Side-chain changes in a minibinder against an Alkalicoccus DUF1883 protein

The target was a DUF1883 domain-containing protein from Alkalicoccus.

Target sequence: MAQKQLYRYLREGDTLEVDADDEVQVYLMDLTNFRKYQSSQSFFRYGGKITRSPSRIKVPKTGPWYIVVNSSEHRKKPVHYTISFI

Starting minibinder, 66 residues: MTLKEIYEKVSGKSRKAIFEYEDKDGELQTAELSFNKDDDKKELLQTFKEIVNPEDIKKFKVYDIN

Computed backbone of the complex, before any changes:
């Protein structure tokens, strides 16, 4: 799995629309949980494995968020995905 | 489901729980709780409850992390 991390201010009710052509996991974590995730402590995160395309992840609370994307790696066929904020 | 029920299923072990719940618009969403056996899980569950009402949880699955 390849990983990309993005830090963005989001508002409650904003929606991440995720479109992908192969296995992708998309997670939202606030700063506290992101730090716990990185230090192997107990944490929670929103989102998960994308099981249909498009999938929608609802932002549960206004504030800054880490968006963590895990994608499959292929030697000959890279995973293509988009995340739209709507 | 209740916060007590969630706590009992994850207490004392390193475990992952994956939840499906309805958001305010009635759309299904997913969240994940990851528990380290050495941590106090009550604080994490209380914080989680502030965002996801346990009564809105439609499905959950628990996995060992070992």
């Amino acid at each position: 799995m390849a990983q990309k991390q993005l830090y963005r201010y989001l508002r409650e009710g904003d929606t991440l629309e995720v479109d992908a052509d192969d296995e992708v996991q998309v997670y939202l974590m606030d700063l506290t949980n992101f730090r716990k995730y990185q230090s192997s402590q107990s944490f929670f995160r929103y989102g998960g494995k994308i099981t249909r395309s498009p999938s929608r992840i609802k932002v549960p609370k206004t504030g800054p968020w880490y968006i963590v994307v895990n994608s499959s790696e292929h030697r000959k066929k890279p995973v293509h995905y988009t995340i739209s904020f709507i | 489901m209740t916060l007590k029920e969630i706590y009992e299923k994850v207490s004392g072990k390193s475990r992952k729980a994956i939840f499906e719940y309805e958001d305010k618009d009635g759309e299904l969403q997913t969240a994940e709780l990851s528990f380290n056996k050495d941590d106090d899980k009550k604080e994490l569950l209380q914080t989680f409850k502030e965002i996801v009402n346990p009564e809105d949880i439609k499905k959950f699955k628990v996995y060992d992390i070992n």

Nothing here was measured in an experiment; all structures and effects on binding were computed predictions.

Round 1 introduced p.Gln29Tyr into the binder's second strand and was predicted to impair binding. Glutamine had rested against target Ile57 and Lys58 and hydrogen-bonded to the Lys58 backbone. Tyrosine kept only the Lys58 packing, and binder Glu27 lost its salt bridge to that lysine, suggesting that the slimmer amide fitted better. The starting design remained the template, the best design so far and the basis for the next change.

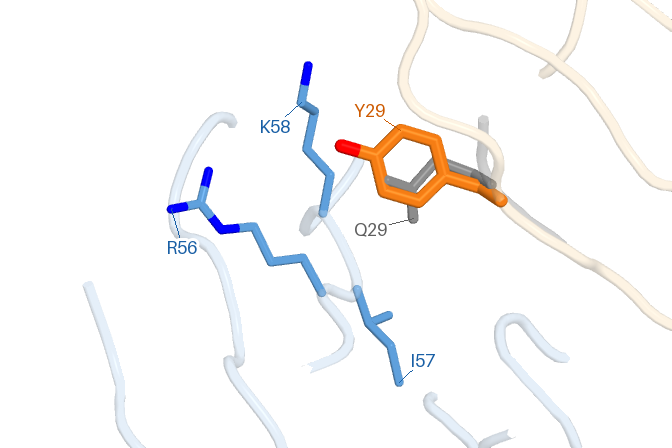
The change p.Gln29Tyr beside target Arg56, Ile57 and Lys58, with the old side chain gray, the new one orange and target residues blue. Dashes in these pictures mark polar contacts in a single prediction; the text counts only contacts that most of the models share.

In round 2, the loop change p.Asp39Gln was favored by the calculation. Aspartate had hydrogen-bonded to the side chain and backbone of target Ser42, whereas glutamine only lay against it, and binder Phe48 lost contact with target Phe44. These contacts did not explain the gain. The variant became the template.

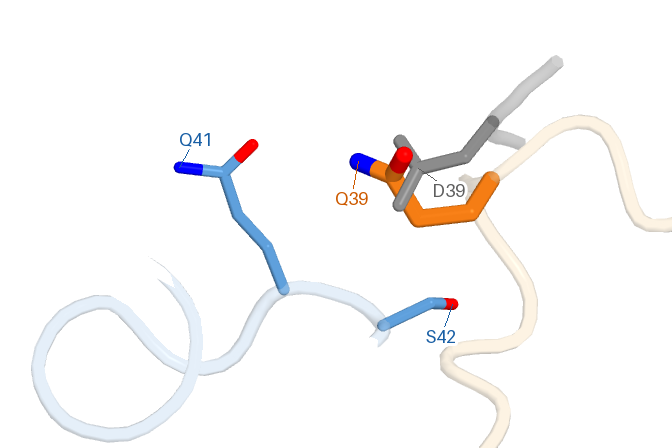
The change p.Asp39Gln near target Gln41 and Ser42.

Round 3 combined p.Ser34Asn/p.Asn36Lys/p.Thr47Glu/p.Ile51Arg, and the modelled interface improved. On the binder's second strand, Asn34 preserved the backbone pairing with target Phe43, while binder Lys36 traded a hydrogen bond to target Ser40 for packing. On the second helix, Glu47 formed a salt bridge with the target's own Lys36, where threonine had lacked a steady partner. Binder Arg51 gave up isoleucine's contact with target Tyr46 but stayed against Phe44 and paired with Asp30. The complementary charges may have helped, although no change was tested alone. All four were carried forward.

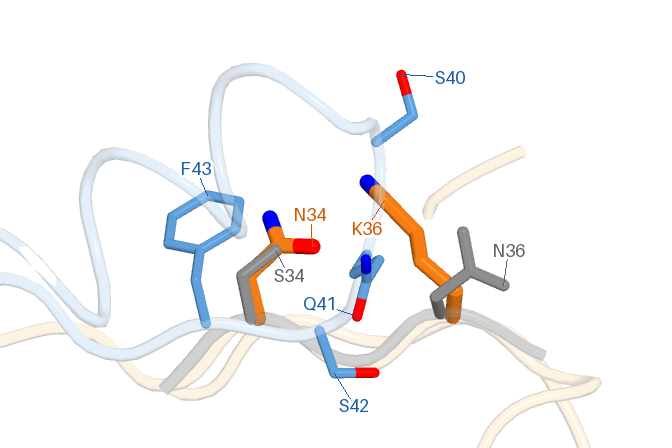
The changes p.Ser34Asn/p.Asn36Lys with target Ser40, Gln41, Ser42 and Phe43.

With p.Thr30Tyr/p.Glu32Phe/p.Leu33Glu/p.Leu44Tyr in round 4, the modelled interface deteriorated sharply. The second strand kept its backbone hydrogen bonds, but Tyr30 no longer packed against target Gly47. Binder Phe32 spread over target Tyr27, Arg45, Gly47 and Gly48 at the cost of the Arg45 salt bridge, and Glu33 put a charge against target Phe44. In the second helix, Tyr44 lost leucine's contacts with target Ser42 and Phe43. Any of these could have contributed, and none was kept.

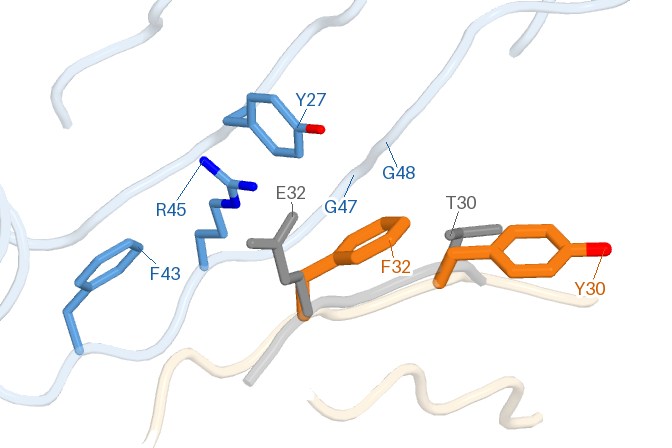
The changes p.Thr30Tyr/p.Glu32Phe with target Tyr27, Phe43, Arg45, Gly47 and Gly48.

Round 5 made the loop change p.Lys24His, which was expected to give a weaker binder. Lysine had formed a salt bridge with target Glu12, which histidine hardly reached. A shorter, mostly neutral side chain was probably a poor substitute, and Lys24 stayed.

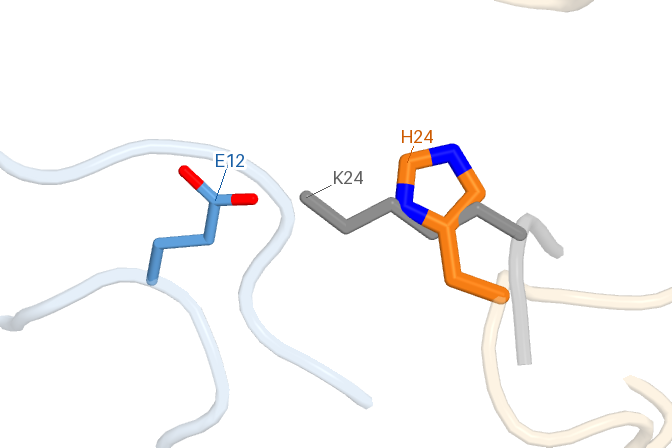
The change p.Lys24His beside target Glu12.

The calculation disfavored p.Tyr21Trp, made in the first strand in round 6. Both rings lay against target Tyr46, but with tryptophan, binder Lys24 and Glu27 lost their salt bridges to target Glu12 and Lys58, and binder Glu47 came near the like-charged target Asp30. The larger ring may have shifted the fit, despite some new contacts elsewhere. The template was retained.

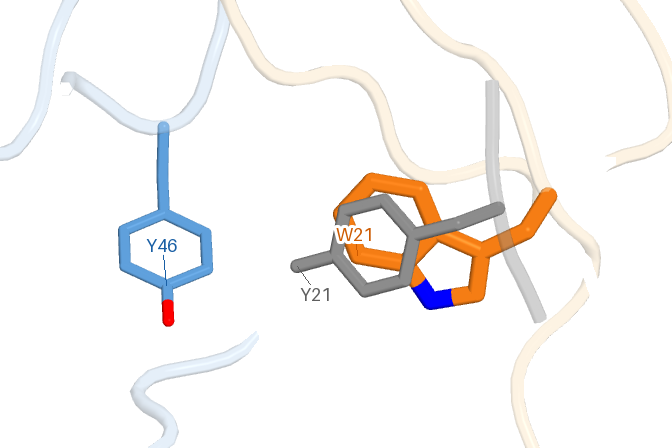
The change p.Tyr21Trp beside target Tyr46.

In round 7, p.Lys41Pro was predicted to stabilize the complex. Neither residue had a steady contact with the target, so the interface offered no explanation. The position lay near the start of the binder's second helix, where proline is often well accommodated and might have stiffened the backbone. Pro41 joined the template.

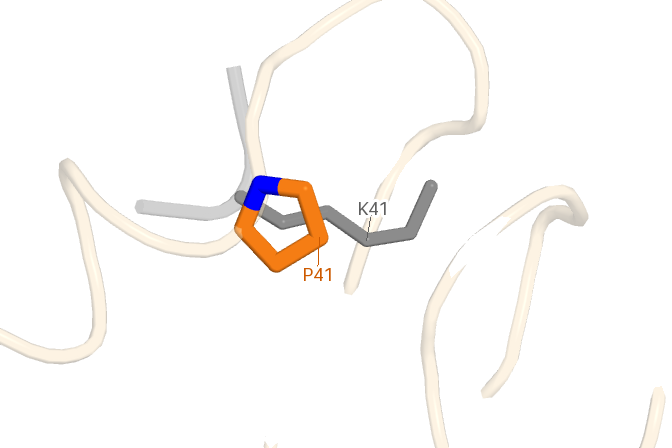
The change p.Lys41Pro, with no target residue close enough to be drawn.

Round 8 tried p.Tyr21Met, which was predicted to impair binding. Methionine lost the first strand's contact with target Tyr46, while binder Phe19 left target Phe44 and binder Glu27 lost its salt bridge. Together with round 6, this suggested a preference for a ring of tyrosine's size. Tyr21 was kept.

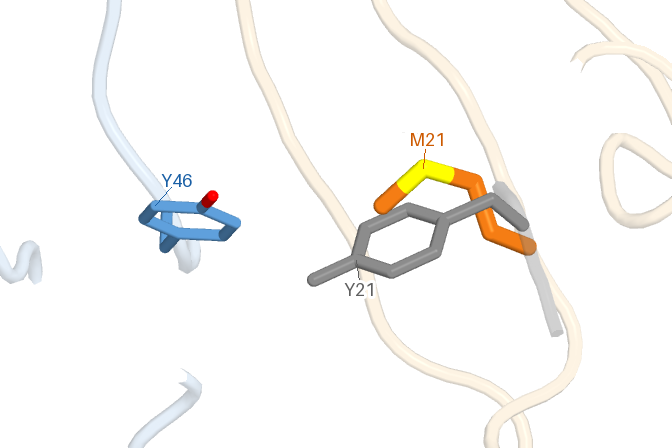
The change p.Tyr21Met with target Tyr46.

The round 9 variant, p.Glu32Lys/p.Leu33Trp/p.Asn34Asp/p.Leu44Ala, was expected to be a much weaker binder. On the second strand, Lys32 replaced the salt bridge to target Arg45 with a like charge, although Asp34 formed a new bridge to that arginine. Binder Trp33 still met target Phe44, while the small helix residue Ala44 lost target Phe43 and only grazed Ser42. Relocating the acid did not rescue this combination, which was discarded.

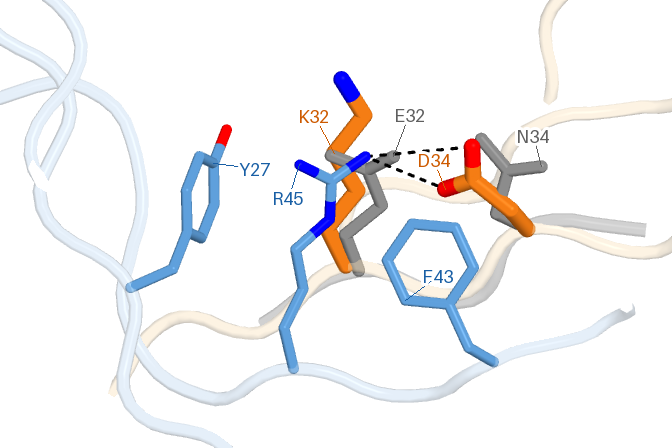
The changes p.Glu32Lys/p.Asn34Asp with target Tyr27, Phe43 and Arg45.

Round 10 tested p.Leu33Tyr alone, and the calculation strongly disfavored it. Tyrosine touched target Phe44 as leucine had, but binder Phe19, Glu27 and Thr30 lost interactions with target Phe44, Lys58 and Gly47, respectively, while binder Asp23 and Gln29 gained others. This strand position seemed to suit a compact, nonpolar side chain, consistent with the earlier combinations containing glutamate or tryptophan. Leu33 remained.

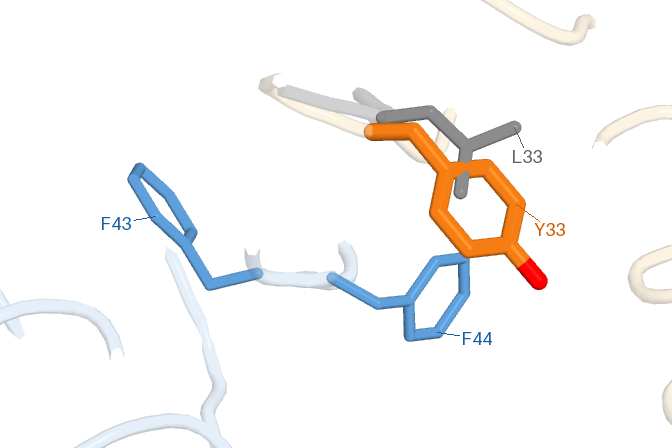
The change p.Leu33Tyr near target Phe43 and Phe44.

In round 11, p.Leu44Glu in the second helix was predicted to destabilize the complex greatly. Glutamate kept leucine's contacts with target Ser42 and Phe43 and gained a salt bridge to target Lys36. However, binder Glu47 lost its bridge to the same lysine, and binder Phe19 and Tyr21 lost their aromatic partners. The new pair apparently just displaced an existing one while sacrificing a hydrophobic side chain. The change was dropped.

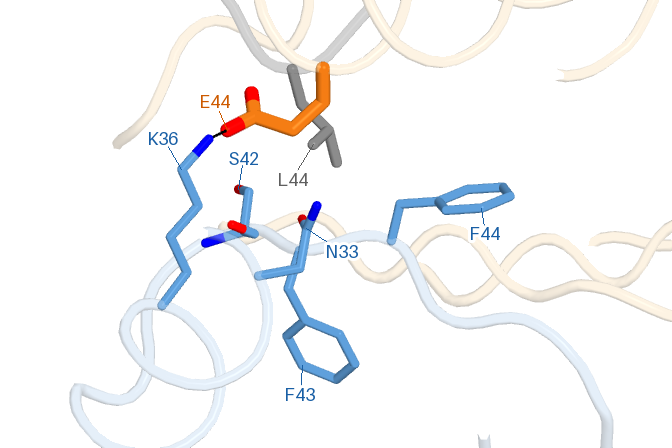
The change p.Leu44Glu with target Asn33, Lys36, Ser42, Phe43 and Phe44.

Round 12 brought p.Phe35Leu to the second strand, and the modelled interface deteriorated. Either residue only brushed target Ser42, so direct contact explained little. Among other shifts, binder Phe19 lost target Phe44, hinting that the ring at position 35 supported the binder's own packing. The template kept Phe35.

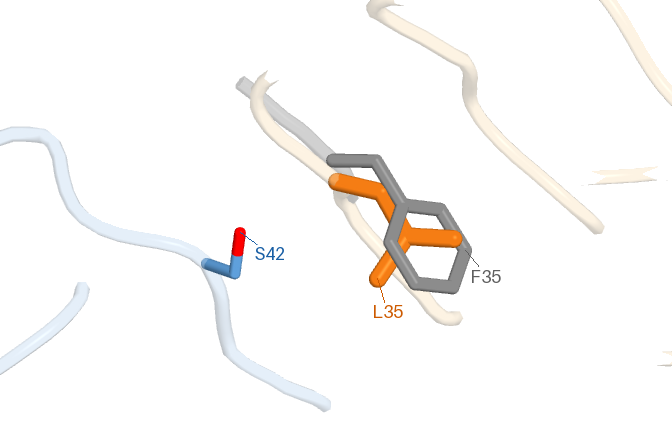
The change p.Phe35Leu near target Ser42.

The single change of round 13, p.Glu32Arg, was predicted to impair binding severely. The strand's backbone hydrogen bond to target Arg45 survived, but the salt bridge and packing with that residue disappeared. This pointed to the value of an acid facing Arg45, in keeping with rounds 4 and 9. Glu32 stayed.

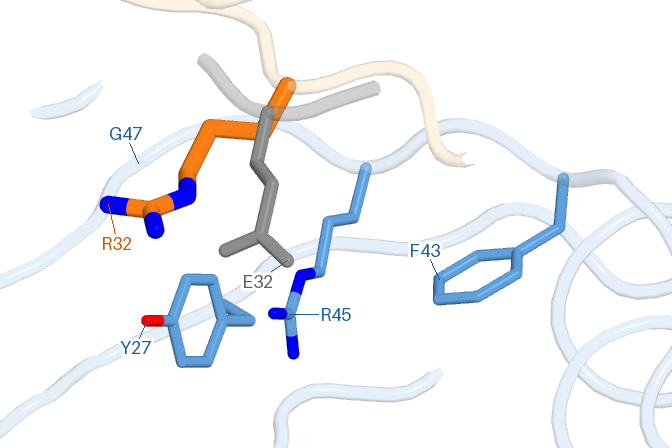
The change p.Glu32Arg with target Tyr27, Phe43, Arg45 and Gly47.

In round 14, p.Asn34Arg left predicted binding about the same. Arginine maintained asparagine's backbone pairing and packing with target Phe43, despite bringing a positive charge near target Arg45. This strand position probably contributed mainly through its backbone. The template was unchanged.

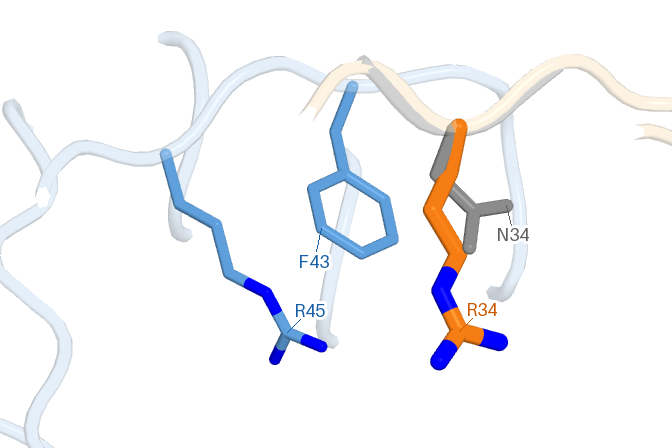
The change p.Asn34Arg beside target Phe43 and Arg45.

Round 15 combined p.Phe19Trp/p.Glu27Pro/p.Gln39Trp/p.Glu47Arg and was heavily disfavored by the calculation. The variant could not be placed reliably on the target, so its contacts were unknown. In the template, Phe19 had touched target Phe44, Glu27 had paired with target Lys58, and Gln39 by then hydrogen-bonded to target Ser42. Binder Glu47 had engaged target Asn33 and Lys36. A proline in a strand, added bulk and a reversed charge were all plausible liabilities, and the set was rejected.

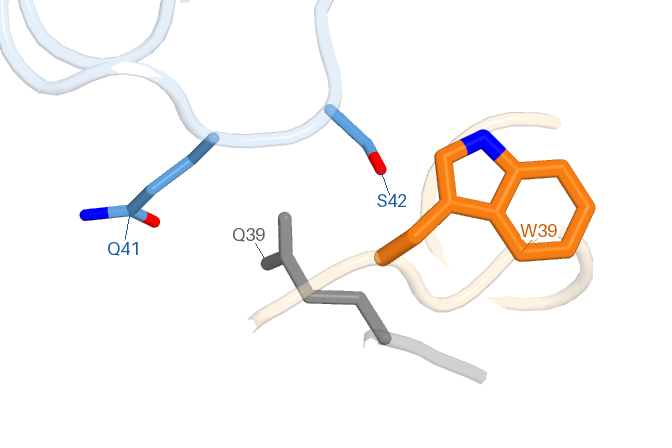
The change p.Gln39Trp near target Gln41 and Ser42, with the variant laid onto the earlier design's pose.

Round 16 produced p.Ala31Trp/p.Glu32Gln/p.Lys36Asn/p.Gln39Val, expected to be a far weaker binder. Its modelled position was also too uncertain for contacts to be read. Along the second strand and following loop, the original residues had engaged target Phe44, Arg45 and the Ser40 to Ser42 loop. Crowding at position 31 or loss of the acid at 32 might have mattered, but the effects could not be separated. None of the changes was adopted.

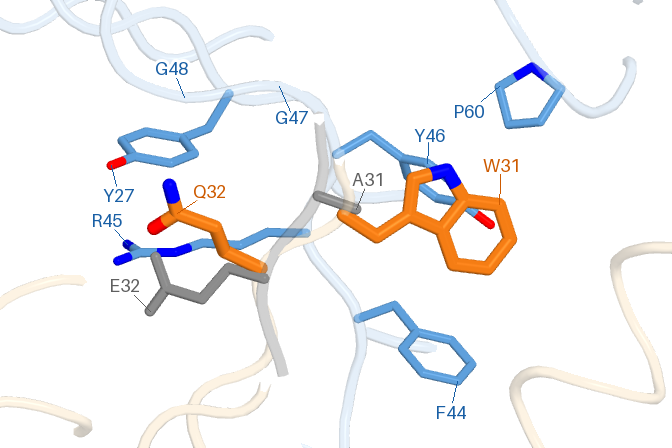
The changes p.Ala31Trp/p.Glu32Gln with target Tyr27, Phe44 to Gly48, and Pro60.

With p.Phe48Lys in round 17, the modelled interface neither improved nor deteriorated appreciably. Lysine largely gave up phenylalanine's contact with target Phe44, but binder Leu44, on the same helix, gained contact with that ring and perhaps compensated. Phe48 stayed in the template.

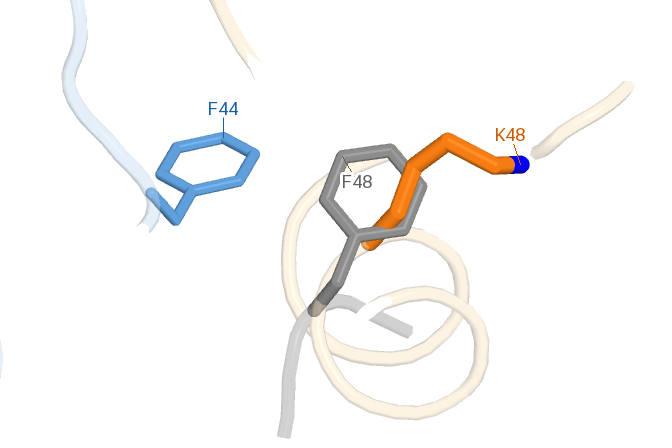
The change p.Phe48Lys beside target Phe44.

Round 18 shortened a loop side chain through p.Gln39Asn, with essentially no predicted effect on binding. Asparagine preserved the hydrogen bonds to target Ser42 and hydrogen-bonded to Gln41, against which glutamine had packed. Either amide appeared to suit this polar loop, and Gln39 was retained.

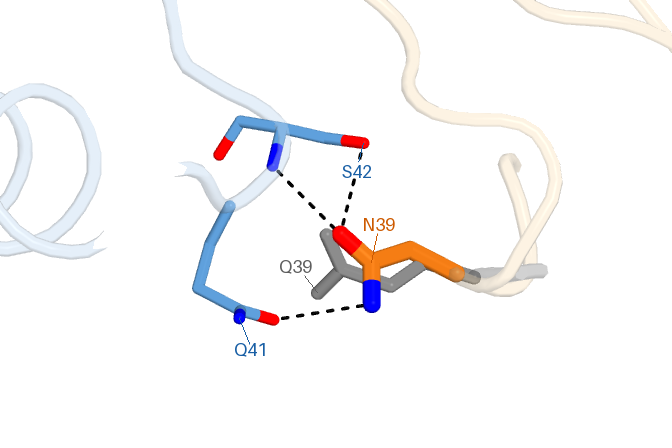
The change p.Gln39Asn with target Gln41 and Ser42.

The best design overall was the template from round 7, carrying p.Ser34Asn/p.Asn36Lys/p.Asp39Gln/p.Lys41Pro/p.Thr47Glu/p.Ile51Arg. It was expected to be a much stronger binder than the starting design, and its interface was predicted with confidence.

Final sequence: MTLKEIYEKVSGKSRKAIFEYEDKDGELQTAELNFKKDQDPKELLQEFKERVNPEDIKKFKVYDIN

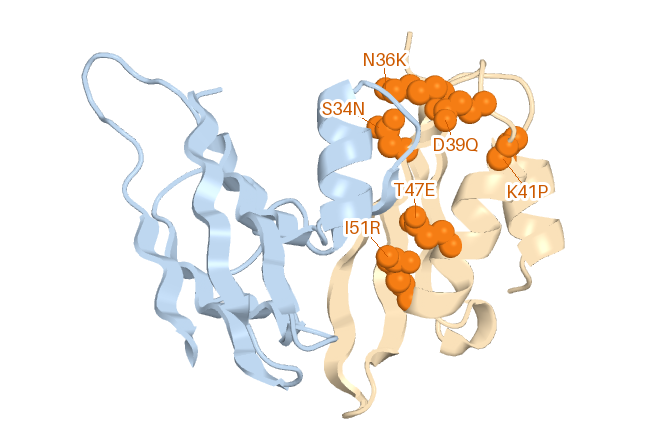
The whole final complex, with the target pale blue, the binder pale orange and side chains that differ from the start as orange spheres.

The predictions favored a binder whose second strand paired through the backbone at positions 30, 32 and 34 with target Gly47, Arg45 and Phe43, with an acid at 32 facing Arg45. Nonpolar packing surrounded this pairing: binder Phe19, Ala31 and Leu33 met target Phe44, binder Tyr21 met target Tyr46, and binder Leu44 met target Ser42 and Phe43. Around that center, the favored design matched charges, setting Lys24 against target Glu12, Glu47 against target Lys36, Arg51 against target Asp30, and acids at 23, 25 and 27 against target Lys58. The calculations also preferred glutamine at binder position 29, phenylalanine at 35, a neutral amide at 39 and proline at 41, while 34 and 48 each tolerated a basic residue.

The changes to avoid, according to these predictions, were reversing the charge at 32, shortening and neutralizing Lys24, enlarging or removing the ring at 21, and putting a bulky polar residue at 33 or an acid at 44. A new salt bridge or broader packing did not ensure a predicted gain when existing contacts were lost along the way.